Engineer: How can a small helical protein grip a surface where greasy side chains and exposed backbone lie among charged groups? That is the problem on this archaeal isochorismatase-like domain-containing protein.

The target is: MKALIINDMENDFVDQKGALLVEKAAECVEPIKKLKAEMKKEGAPVIYVCDTHFKGDQEFDKWGAHTVDGTWGAQVIEELRPDNNDYVIKKWRYSAFFATPLDMLLRQLKVDTLVLTGVLADVCIQHTAADAYYRGYKTIVPRSCTATITEERKAYALNFIEQMYNAEIVD

The starting binder, 65 residues long, is: RTMLELFDLAHDVKAGRDFSGQPPAHTAEELKAIVRAELAEAEKSDDPVSRRRAENARHILRLLD

Computed backbone of the complex, before any changes:
Amino acid sequence: MKALIINDMENDFVDQKGALLVEKAAECVEPIKKLKAEMKKEGAPVIYVCDTHFKGDQEFDKWGAHTVDGTWGAQVIEELRPDNNDYVIKKWRYSAFFATPLDMLLRQLKVDTLVLTGVLADVCIQHTAADAYYRGYKTIVPRSCTATITEERKAYALNFIEQMYNAEIVD
Amino acid sequence: RTMLELFDLAHDVKAGRDFSGQPPAHTAEELKAIVRAELAEAEKSDDPVSRRRAENARHILRLLD
């Protein structure tokens, strides 16, 4: 069974007023929204994985304060607001698997394939794809549903994920 | 330029190379000048967004010191 993973589509990364805006993230909102509607119609679980930090997180040394728990910046954007039946998982580092209940949830749901969407293609998505590969999940990455700082970085990351982690990159 | 892009450029300067292993696009002094301009612009306003940008710009300047 496939699950849709919506990663880091939070105000701090997507909204013009966000602390760490990914300028190209806006381009993937509508494609993700469409894909979510299609996958839910087929009965697929939708899992939001949200970058979240407490005050004083060591990651702030690298990126400055962002997605602080309980703030507007840590909320999923309104256009992709989770439904009541959607799962929402907080993560603290790049990989959606690192120190989260994601693997346990996927096993309980009998998911064997992850459809990875969101930002950044060459950071959180890439590290999540690595952890999925190590755990025996198949991964599908819809090209239009991911973004990073530049198209060059995105192209490199998606090629790396395809070749090193046996992901299927789809258009 | 976004704050994320300026952080990324600062990390390139600190590492002595960009993500692809090439020399950084800017010297430390060039990047400091760019970030000081962003700080000055952000300091013209006192709204929460401008204060956040100013705080981030100051943070990047500390990374480059």

Analyst: The structures and outcomes here are all computed predictions about the interface, not measurements. The binder's first helix lies against the target's Leu20, Trp63 and Ile149, while its third helix reaches the target's Lys17, Ala19 and Asp61. Each design is compared with the template, meaning the best design so far.

Engineer: What happens with histidine in place of the binder's Phe7, in the first helix?

Analyst: Phe7 rests against the target's Leu20, Lys62, Trp63 and Gly64. The mutant is a far poorer predicted binder, with no reliable placement on the target. A smaller, more polar ring probably covers this patch less well.

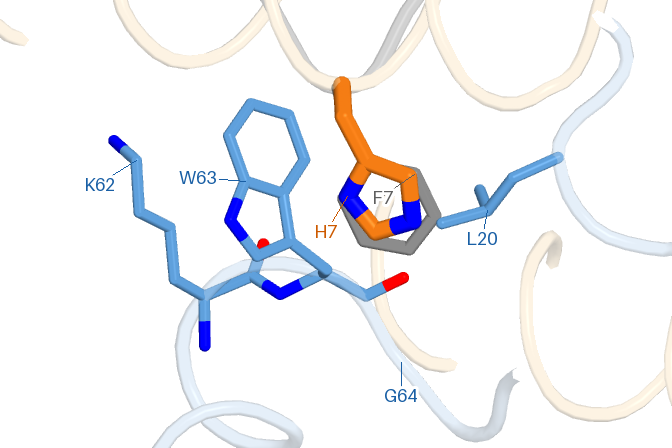
Histidine in place of Phe7 near the target's Leu20, Lys62, Trp63 and Gly64, with the old side chain gray, the new one orange and target residues blue. The close-ups each come from a single predicted structure, whose polar contacts are dashed; the discussion ignores those that don't recur across predictions.

Engineer: And alanine in place of that same Phe7?

Analyst: Predicted affinity falls sharply, and again the complex is uncertain. A methyl group presumably leaves most of the ring's space empty.

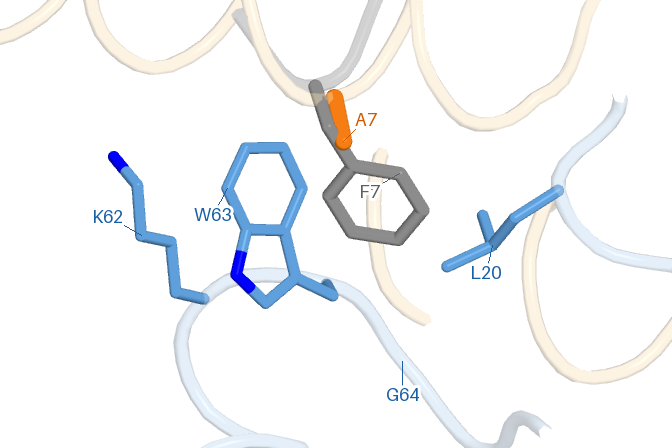
Alanine in place of Phe7, beside the target's Leu20, Lys62, Trp63 and Gly64.

Engineer: What about lysine in place of the binder's Ser20?

Analyst: That loop serine has no lasting contact with the target. The mutation is predicted to strengthen binding, so this design becomes the template. Lys20 forms a salt bridge with the target's Glu152, which its length and positive charge plausibly let it reach. The binder's neighbouring Phe19 gains contact with the target's Glu152 and Tyr156, and the binder's Arg52 now hydrogen-bonds to the backbone of target Lys17.

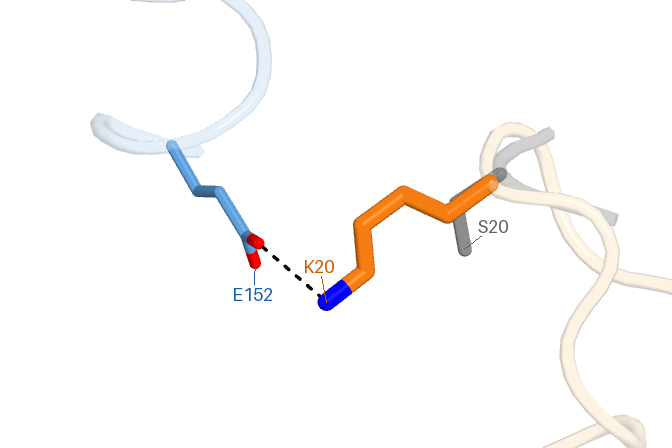
Lysine in place of Ser20, with the target's Glu152.

Engineer: With Lys20 present, how does histidine in place of Phe7 fare?

Analyst: Phe7 still meets the same target patch around Trp63. By the model, this design is much less likely to bind, and no dependable arrangement emerges. The loop's salt bridge apparently cannot make up for the lost phenyl ring.

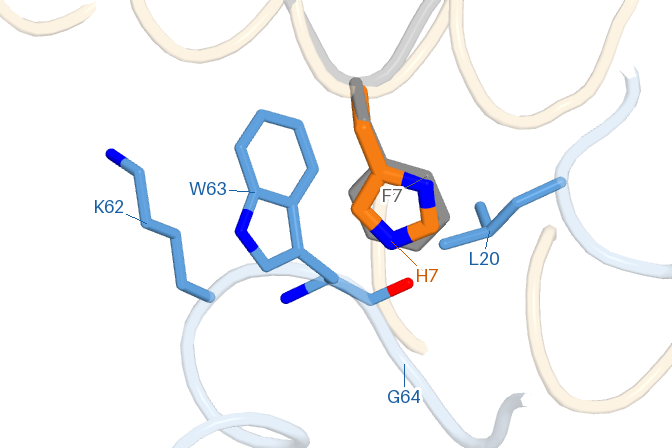
Histidine in place of Phe7, among the target's Leu20, Lys62, Trp63 and Gly64.

Engineer: What of alanine in place of Pro48, in the binder's third helix?

Analyst: The proline makes no regular contact with the target. Predicted affinity is about unchanged, and the template stays. Alanine is no more involved, and the binder's Arg52 loses its hydrogen bond to target Lys17 without evident cost.

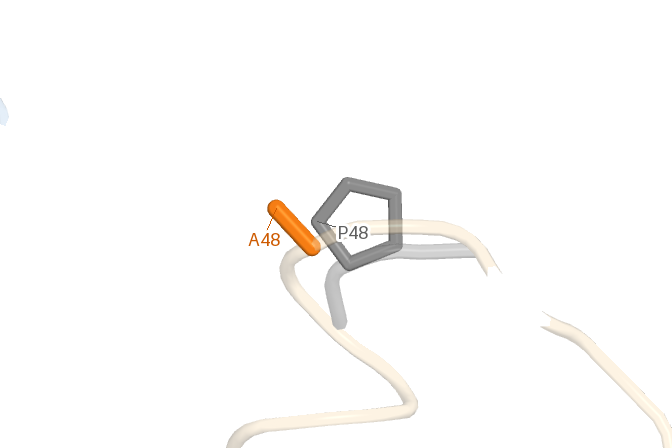
Alanine in place of Pro48, with no target residue near enough to draw.

Engineer: Suppose the binder takes histidine in place of both Phe7 and Asn56, arginine in place of Lys14 and tyrosine in place of His26?

Analyst: Phe7 covers the target's Trp63 patch, Asn56 in the third helix grazes target Ala19 and Gly64, and the other two have no steady partner. The modelled interaction holds about level, so the template is kept. His7 touches Trp63 and hydrogen-bonds to the target backbone at Lys62 and Trp63. His56 lies against the target's Ala19, Leu20 and Gly64 and bonds to its backbone at Trp63 and Ala65. Arg14 and Tyr26 stay uninvolved. His56 may compensate by covering surface that Phe7 covered, though its effect is not isolated.

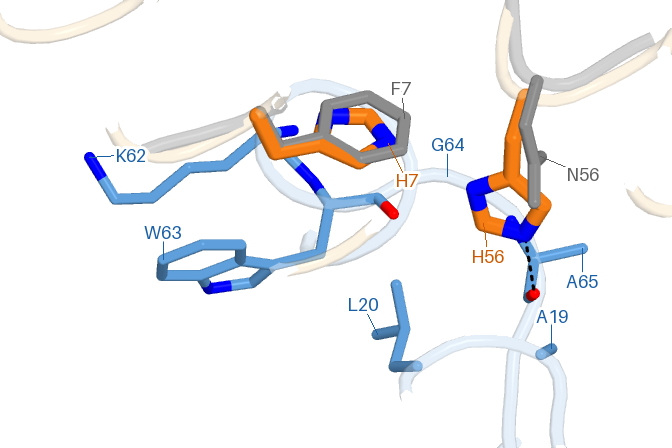
Histidines in place of Phe7 and Asn56, near the target's Ala19, Leu20 and Lys62 through Ala65.

Engineer: How about isoleucine in place of Phe7, glutamine in place of both His11 and Arg52, and asparagine in place of Lys20?

Analyst: Besides Phe7's patch, these binder residues hold the target's Lys62 and Trp63 through His11, Lys17 and Ala19 through Arg52, and Glu152 through Lys20. The set is predicted to weaken binding greatly. Ile7 keeps only Trp63, Gln11 hardly reaches Lys62, and Gln52 touches the target's Gly18 and Ala19. The salt bridge to Glu152 vanishes, as do the binder's Phe19 contacts with Glu152 and Tyr156. These losses probably add up.

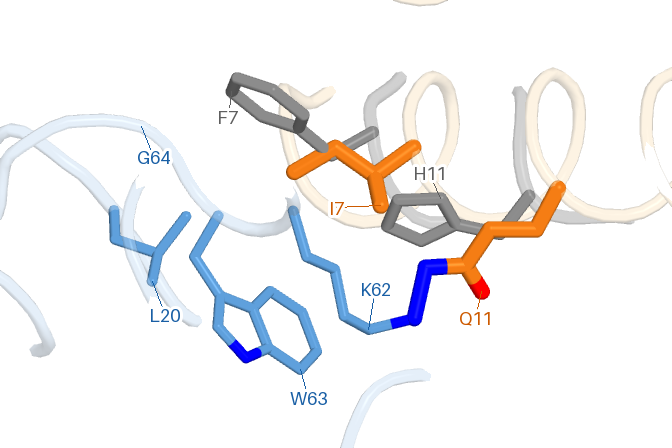
Isoleucine in place of Phe7 and glutamine in place of His11, by the target's Leu20, Lys62, Trp63 and Gly64.

Engineer: What does methionine in place of the binder's Leu4 do?

Analyst: Leu4, in the first helix, nestles among the target's Leu20, Leu21, Val22, Trp63 and Ile149. Predicted affinity falls. Yet Met4 keeps most of those neighbours, adds the target's Phe13 and Leu120, and makes a backbone hydrogen bond with Leu21. The contacts don't explain the drop; leucine's branched, less flexible shape may simply fit better.

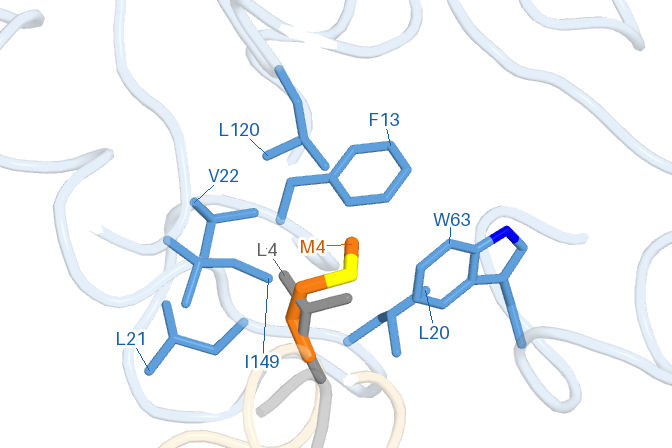
Methionine in place of Leu4, amid the target's Phe13, Leu20, Leu21, Val22, Trp63, Leu120 and Ile149.

Engineer: And a binder with valine in place of Leu4, tryptophan in place of Glu5, methionine in place of Phe19 and tyrosine in place of Arg52?

Analyst: Leu4 fills that hydrophobic pocket. On the target, Glu5 brushes Glu23 and Ile149, Phe19 meets Glu152, Arg153 and Tyr156, and Arg52 holds Lys17 and Ala19. This is a much poorer predicted binder, without a trustworthy position. Valine may be too short for the pocket, but any of the four mutations could contribute.

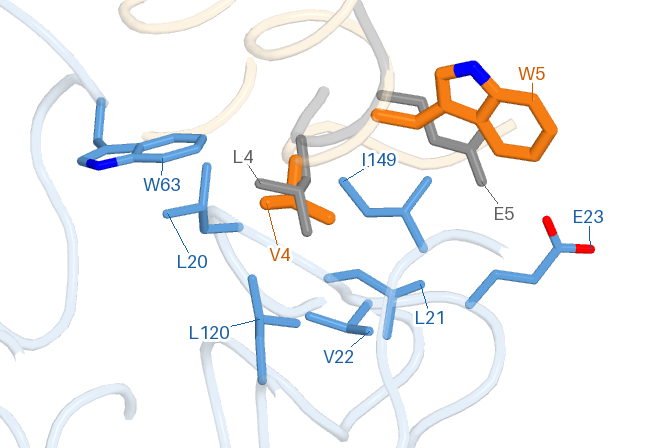
Valine in place of Leu4 and tryptophan in place of Glu5, near the target's Leu20 through Glu23, Trp63, Leu120 and Ile149.

Engineer: What about glutamate in place of the binder's Phe7?

Analyst: That replaces the ring lying across the target's Leu20 and Lys62 through Gly64. The modelled interaction gets much weaker. Glu7 only skims Leu20, Lys62 and Trp63, and the binder's His59 stops leaning on target Asp61. Even with Lys62 nearby, a carboxylate seems ill suited to this largely nonpolar spot.

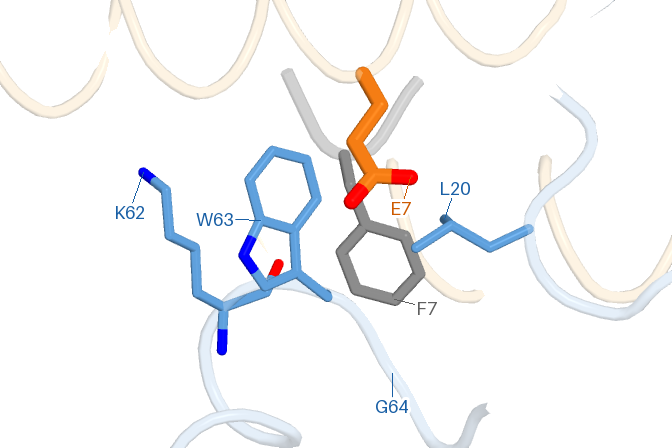
Glutamate in place of Phe7, with the target's Leu20, Lys62, Trp63 and Gly64.

Engineer: Consider arginine in place of Met3, phenylalanine in place of Leu4, aspartate in place of Glu5 and glutamine in place of Arg52.

Analyst: The binder's Met3 just brushes target Ala19, Leu4 occupies the pocket, Glu5 skims target Glu23 and Ile149, and Arg52 holds target Lys17 and Ala19. The design is less likely to bind, by the model. Arg3 hydrogen-bonds to the target backbone at Gln16 and Gly18, Phe4 stays in the pocket, Asp5 touches Ile149, and Gln52 shifts to target Ala65. These plentiful contacts leave the decline unexplained.

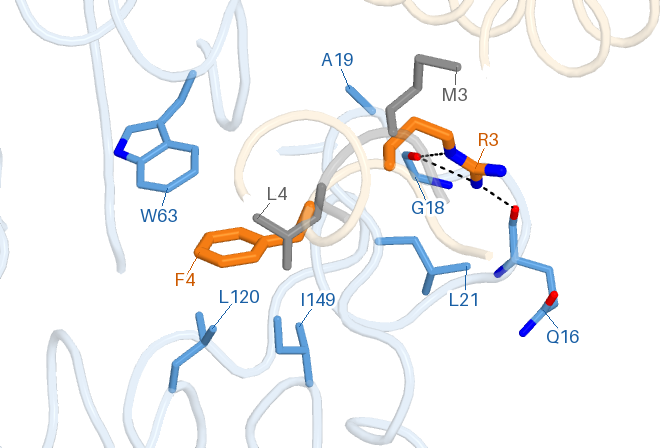
Phenylalanine in place of Leu4 and arginine in place of Met3, near the target's Gln16, Gly18, Ala19, Leu21, Trp63, Leu120 and Ile149.

Engineer: What happens with only methionine in place of the binder's Phe19?

Analyst: This loop ring lies against the target's Glu152, Arg153 and Tyr156. The mutation is predicted to weaken binding. Met19 makes only glancing contact with the target's Asp122 and Arg153. A flat aromatic face probably suits the arginine and tyrosine better than a flexible chain does.

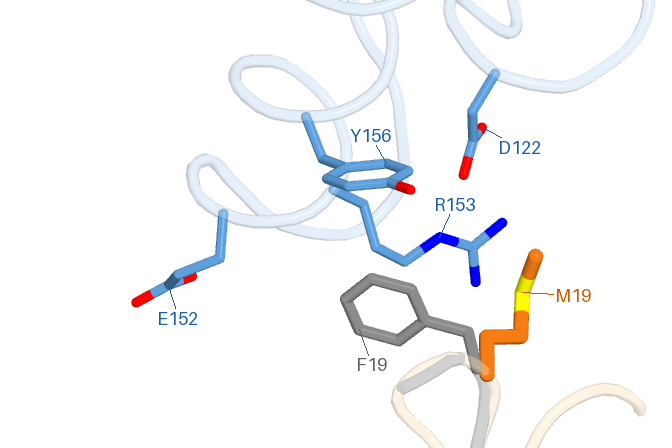
Methionine in place of Phe19, by the target's Asp122, Glu152, Arg153 and Tyr156.

Engineer: And isoleucine in place of the binder's Met3?

Analyst: Met3 sits early in the first helix, hardly touching target Ala19. Predicted affinity stays much the same, and so does the template. Ile3 merely grazes the target's Ala19 and Leu20, suggesting that neither side chain contributes much.

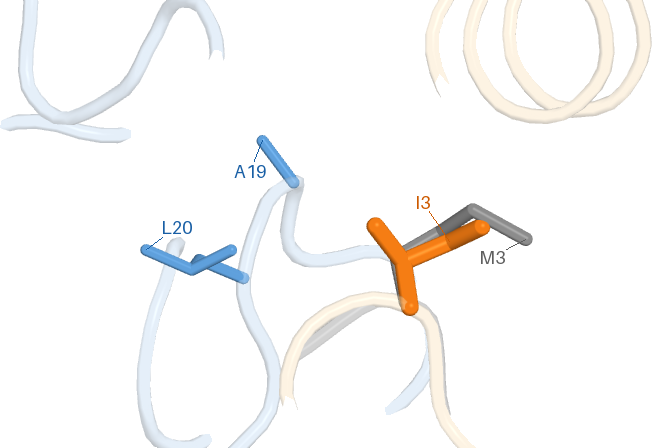
Isoleucine in place of Met3, beside the target's Ala19 and Leu20.

Engineer: How does the binder fare with tyrosine in place of Met3, asparagine in place of Asp8, leucine in place of Val49 and threonine in place of Leu63?

Analyst: On the target, Asp8 touches Ile149 and forms a salt bridge with Arg153, and Val49 rests on Lys17. Met3 skims Ala19, while Leu63 skims Asp61 and Lys62. Predicted affinity falls steeply, and the binder has no credible placement. Asparagine would give up the salt bridge without adding nonpolar surface, but the cause cannot be pinned on one mutation.

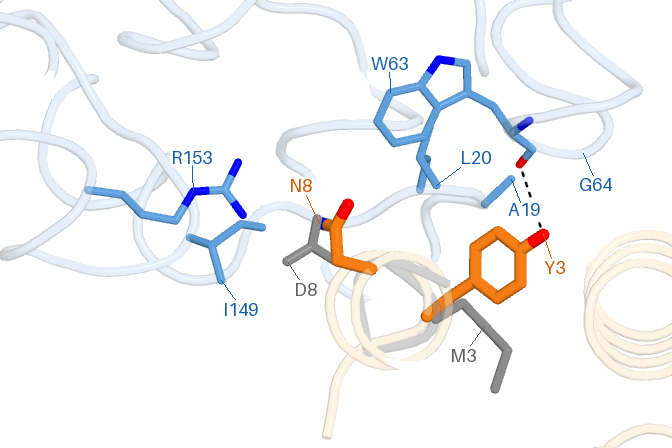
Tyrosine in place of Met3 and asparagine in place of Asp8, near the target's Ala19, Leu20, Trp63, Gly64, Ile149 and Arg153.

Engineer: What of glutamate in place of the binder's Phe19?

Analyst: The ring's partners are the target's Glu152, Arg153 and Tyr156. By the model, binding becomes far less likely, with no well-defined complex. Glutamate could in principle pair with Arg153, but it removes the aromatic surface and may be repelled by Glu152.

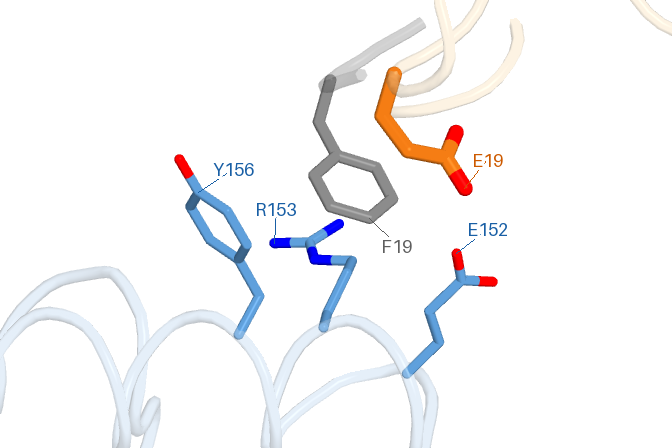
Glutamate in place of Phe19, with the target's Glu152, Arg153 and Tyr156.

Engineer: And tyrosine in place of His11, in the binder's first helix?

Analyst: His11 touches the target's Lys62 and Trp63 and hydrogen-bonds to the Lys62 backbone. The modelled interaction gets weaker. Tyr11 keeps both links to Lys62 but loses Trp63. Perhaps the longer, hydroxyl-tipped ring cannot satisfy both residues at once.

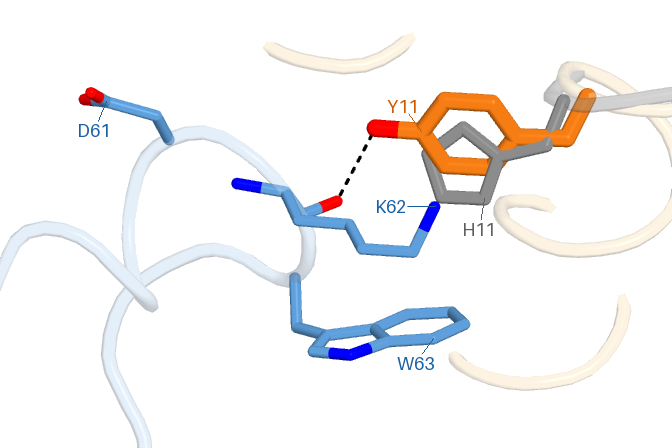
Tyrosine in place of His11, near the target's Asp61, Lys62 and Trp63.

Engineer: What about tryptophan in place of the binder's Thr2?

Analyst: Thr2, just before the first helix, touches target Leu21 and hydrogen-bonds to its backbone. The result is a far poorer predicted binder. Trp2 only brushes the target's Leu21 and Glu23, and the hydrogen bond is gone. The binder's Leu4 and His11 also lose target Trp63, so the bulky ring may shift the whole helix.

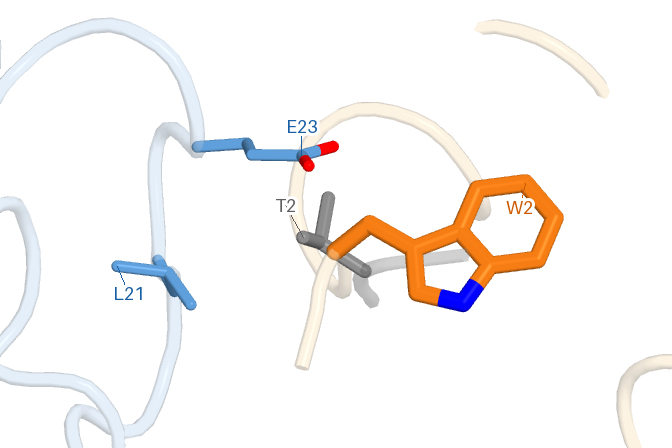
Tryptophan in place of Thr2, beside the target's Leu21 and Glu23.

Engineer: Suppose the binder has valine in place of Phe7, isoleucine in place of Phe19, phenylalanine in place of Asn56 and arginine in place of Leu63?

Analyst: The original rings cover the target's Trp63 and Tyr156 patches. Asn56 grazes target Ala19 and Gly64, and Leu63 grazes target Asp61 and Lys62. Predicted affinity falls. Val7 retains only Trp63, and Ile19 disengages. Arg63 bonds to the Asp61 backbone but sits near the like-charged Lys62. Phe56 spreads over the target's Ala19, Leu20, Gly64 and Ala65, possibly cushioning the loss of both rings.

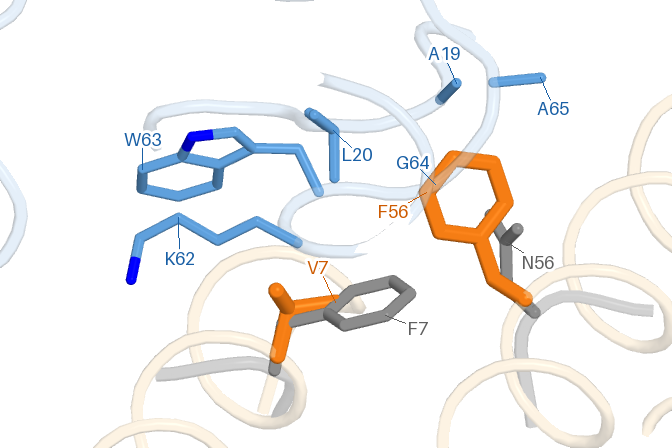
Valine in place of Phe7 and phenylalanine in place of Asn56, by the target's Ala19, Leu20 and Lys62 through Ala65.

Engineer: And histidine in place of both Phe7 and Asn56, with phenylalanine in place of both Asp8 and His11?

Analyst: On the target, Phe7 covers the Trp63 patch, Asn56 skims Ala19 and Gly64, Asp8 meets Ile149 and pairs with Arg153, and His11 holds Lys62 and Trp63. The modelled interaction gets stronger, making this the template. His7 and His56 both hydrogen-bond to the Trp63 backbone, and His56 also bonds to target Ala65 and covers Leu20 and Gly64. Phe8 trades the salt bridge for contact with the target's Trp63, Leu120, Ile149 and Arg153, while Phe11 lies against Lys62 and Trp63. The earlier design with both histidines only matched its template, so the added nonpolar surface probably helps, though no single mutation can be credited.

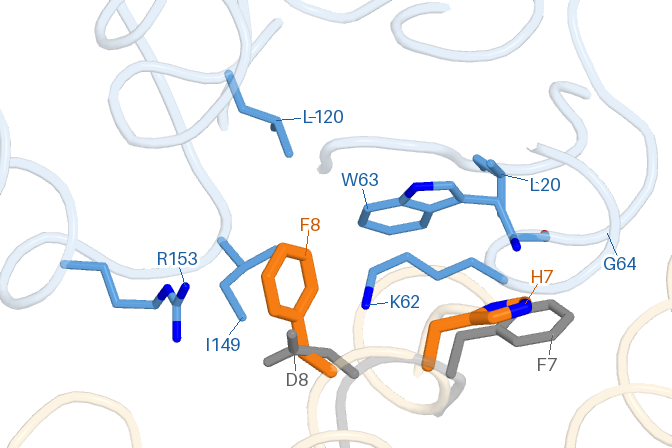
Phenylalanine in place of Asp8 and histidine in place of Phe7, among the target's Leu20, Lys62, Trp63, Gly64, Leu120, Ile149 and Arg153.

Engineer: Which design is best overall?

Analyst: That last one, which carries Lys20 forward alongside His7, Phe8, Phe11 and His56. It is a far better predicted binder than the start, with a confidently modelled interface.

Its sequence is: RTMLELHFLAFDVKAGRDFKGQPPAHTAEELKAIVRAELAEAEKSDDPVSRRRAEHARHILRLLD

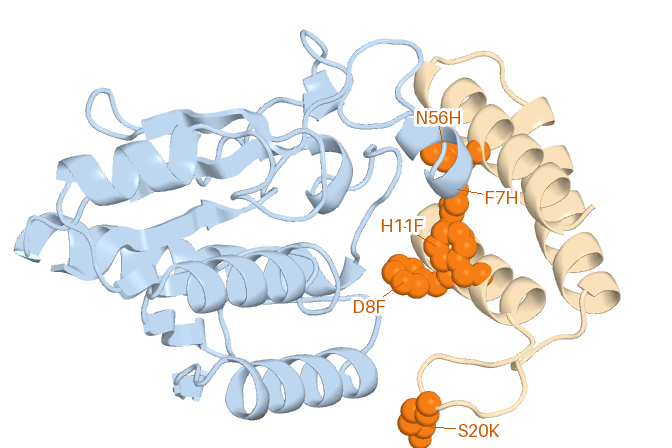
The whole final complex, with the target pale blue, the binder pale orange and side chains that differ from the start as orange spheres.

Engineer: So what does this target want from a binder?

Analyst: The predictions favor surrounding the target's Trp63 with well-fitted side chains: leucine at binder position 4 and, as a set, phenylalanines at 8 and 11 with histidines at 7 and 56 bonding to exposed target backbone. Without His56, position 7 does best as phenylalanine. At the edges, they favor a small hydrogen-bonding threonine at 2, an aromatic ring at 19 against the target's Arg153 and Tyr156, and a positive charge at 20 facing its Glu152.

Positions 3 and 48 tolerate the mild substitutions tried. The predictions argue against acidic residues at 7 or 19, small side chains at 7, bulk at 2, and mutations that give up contact with Trp63.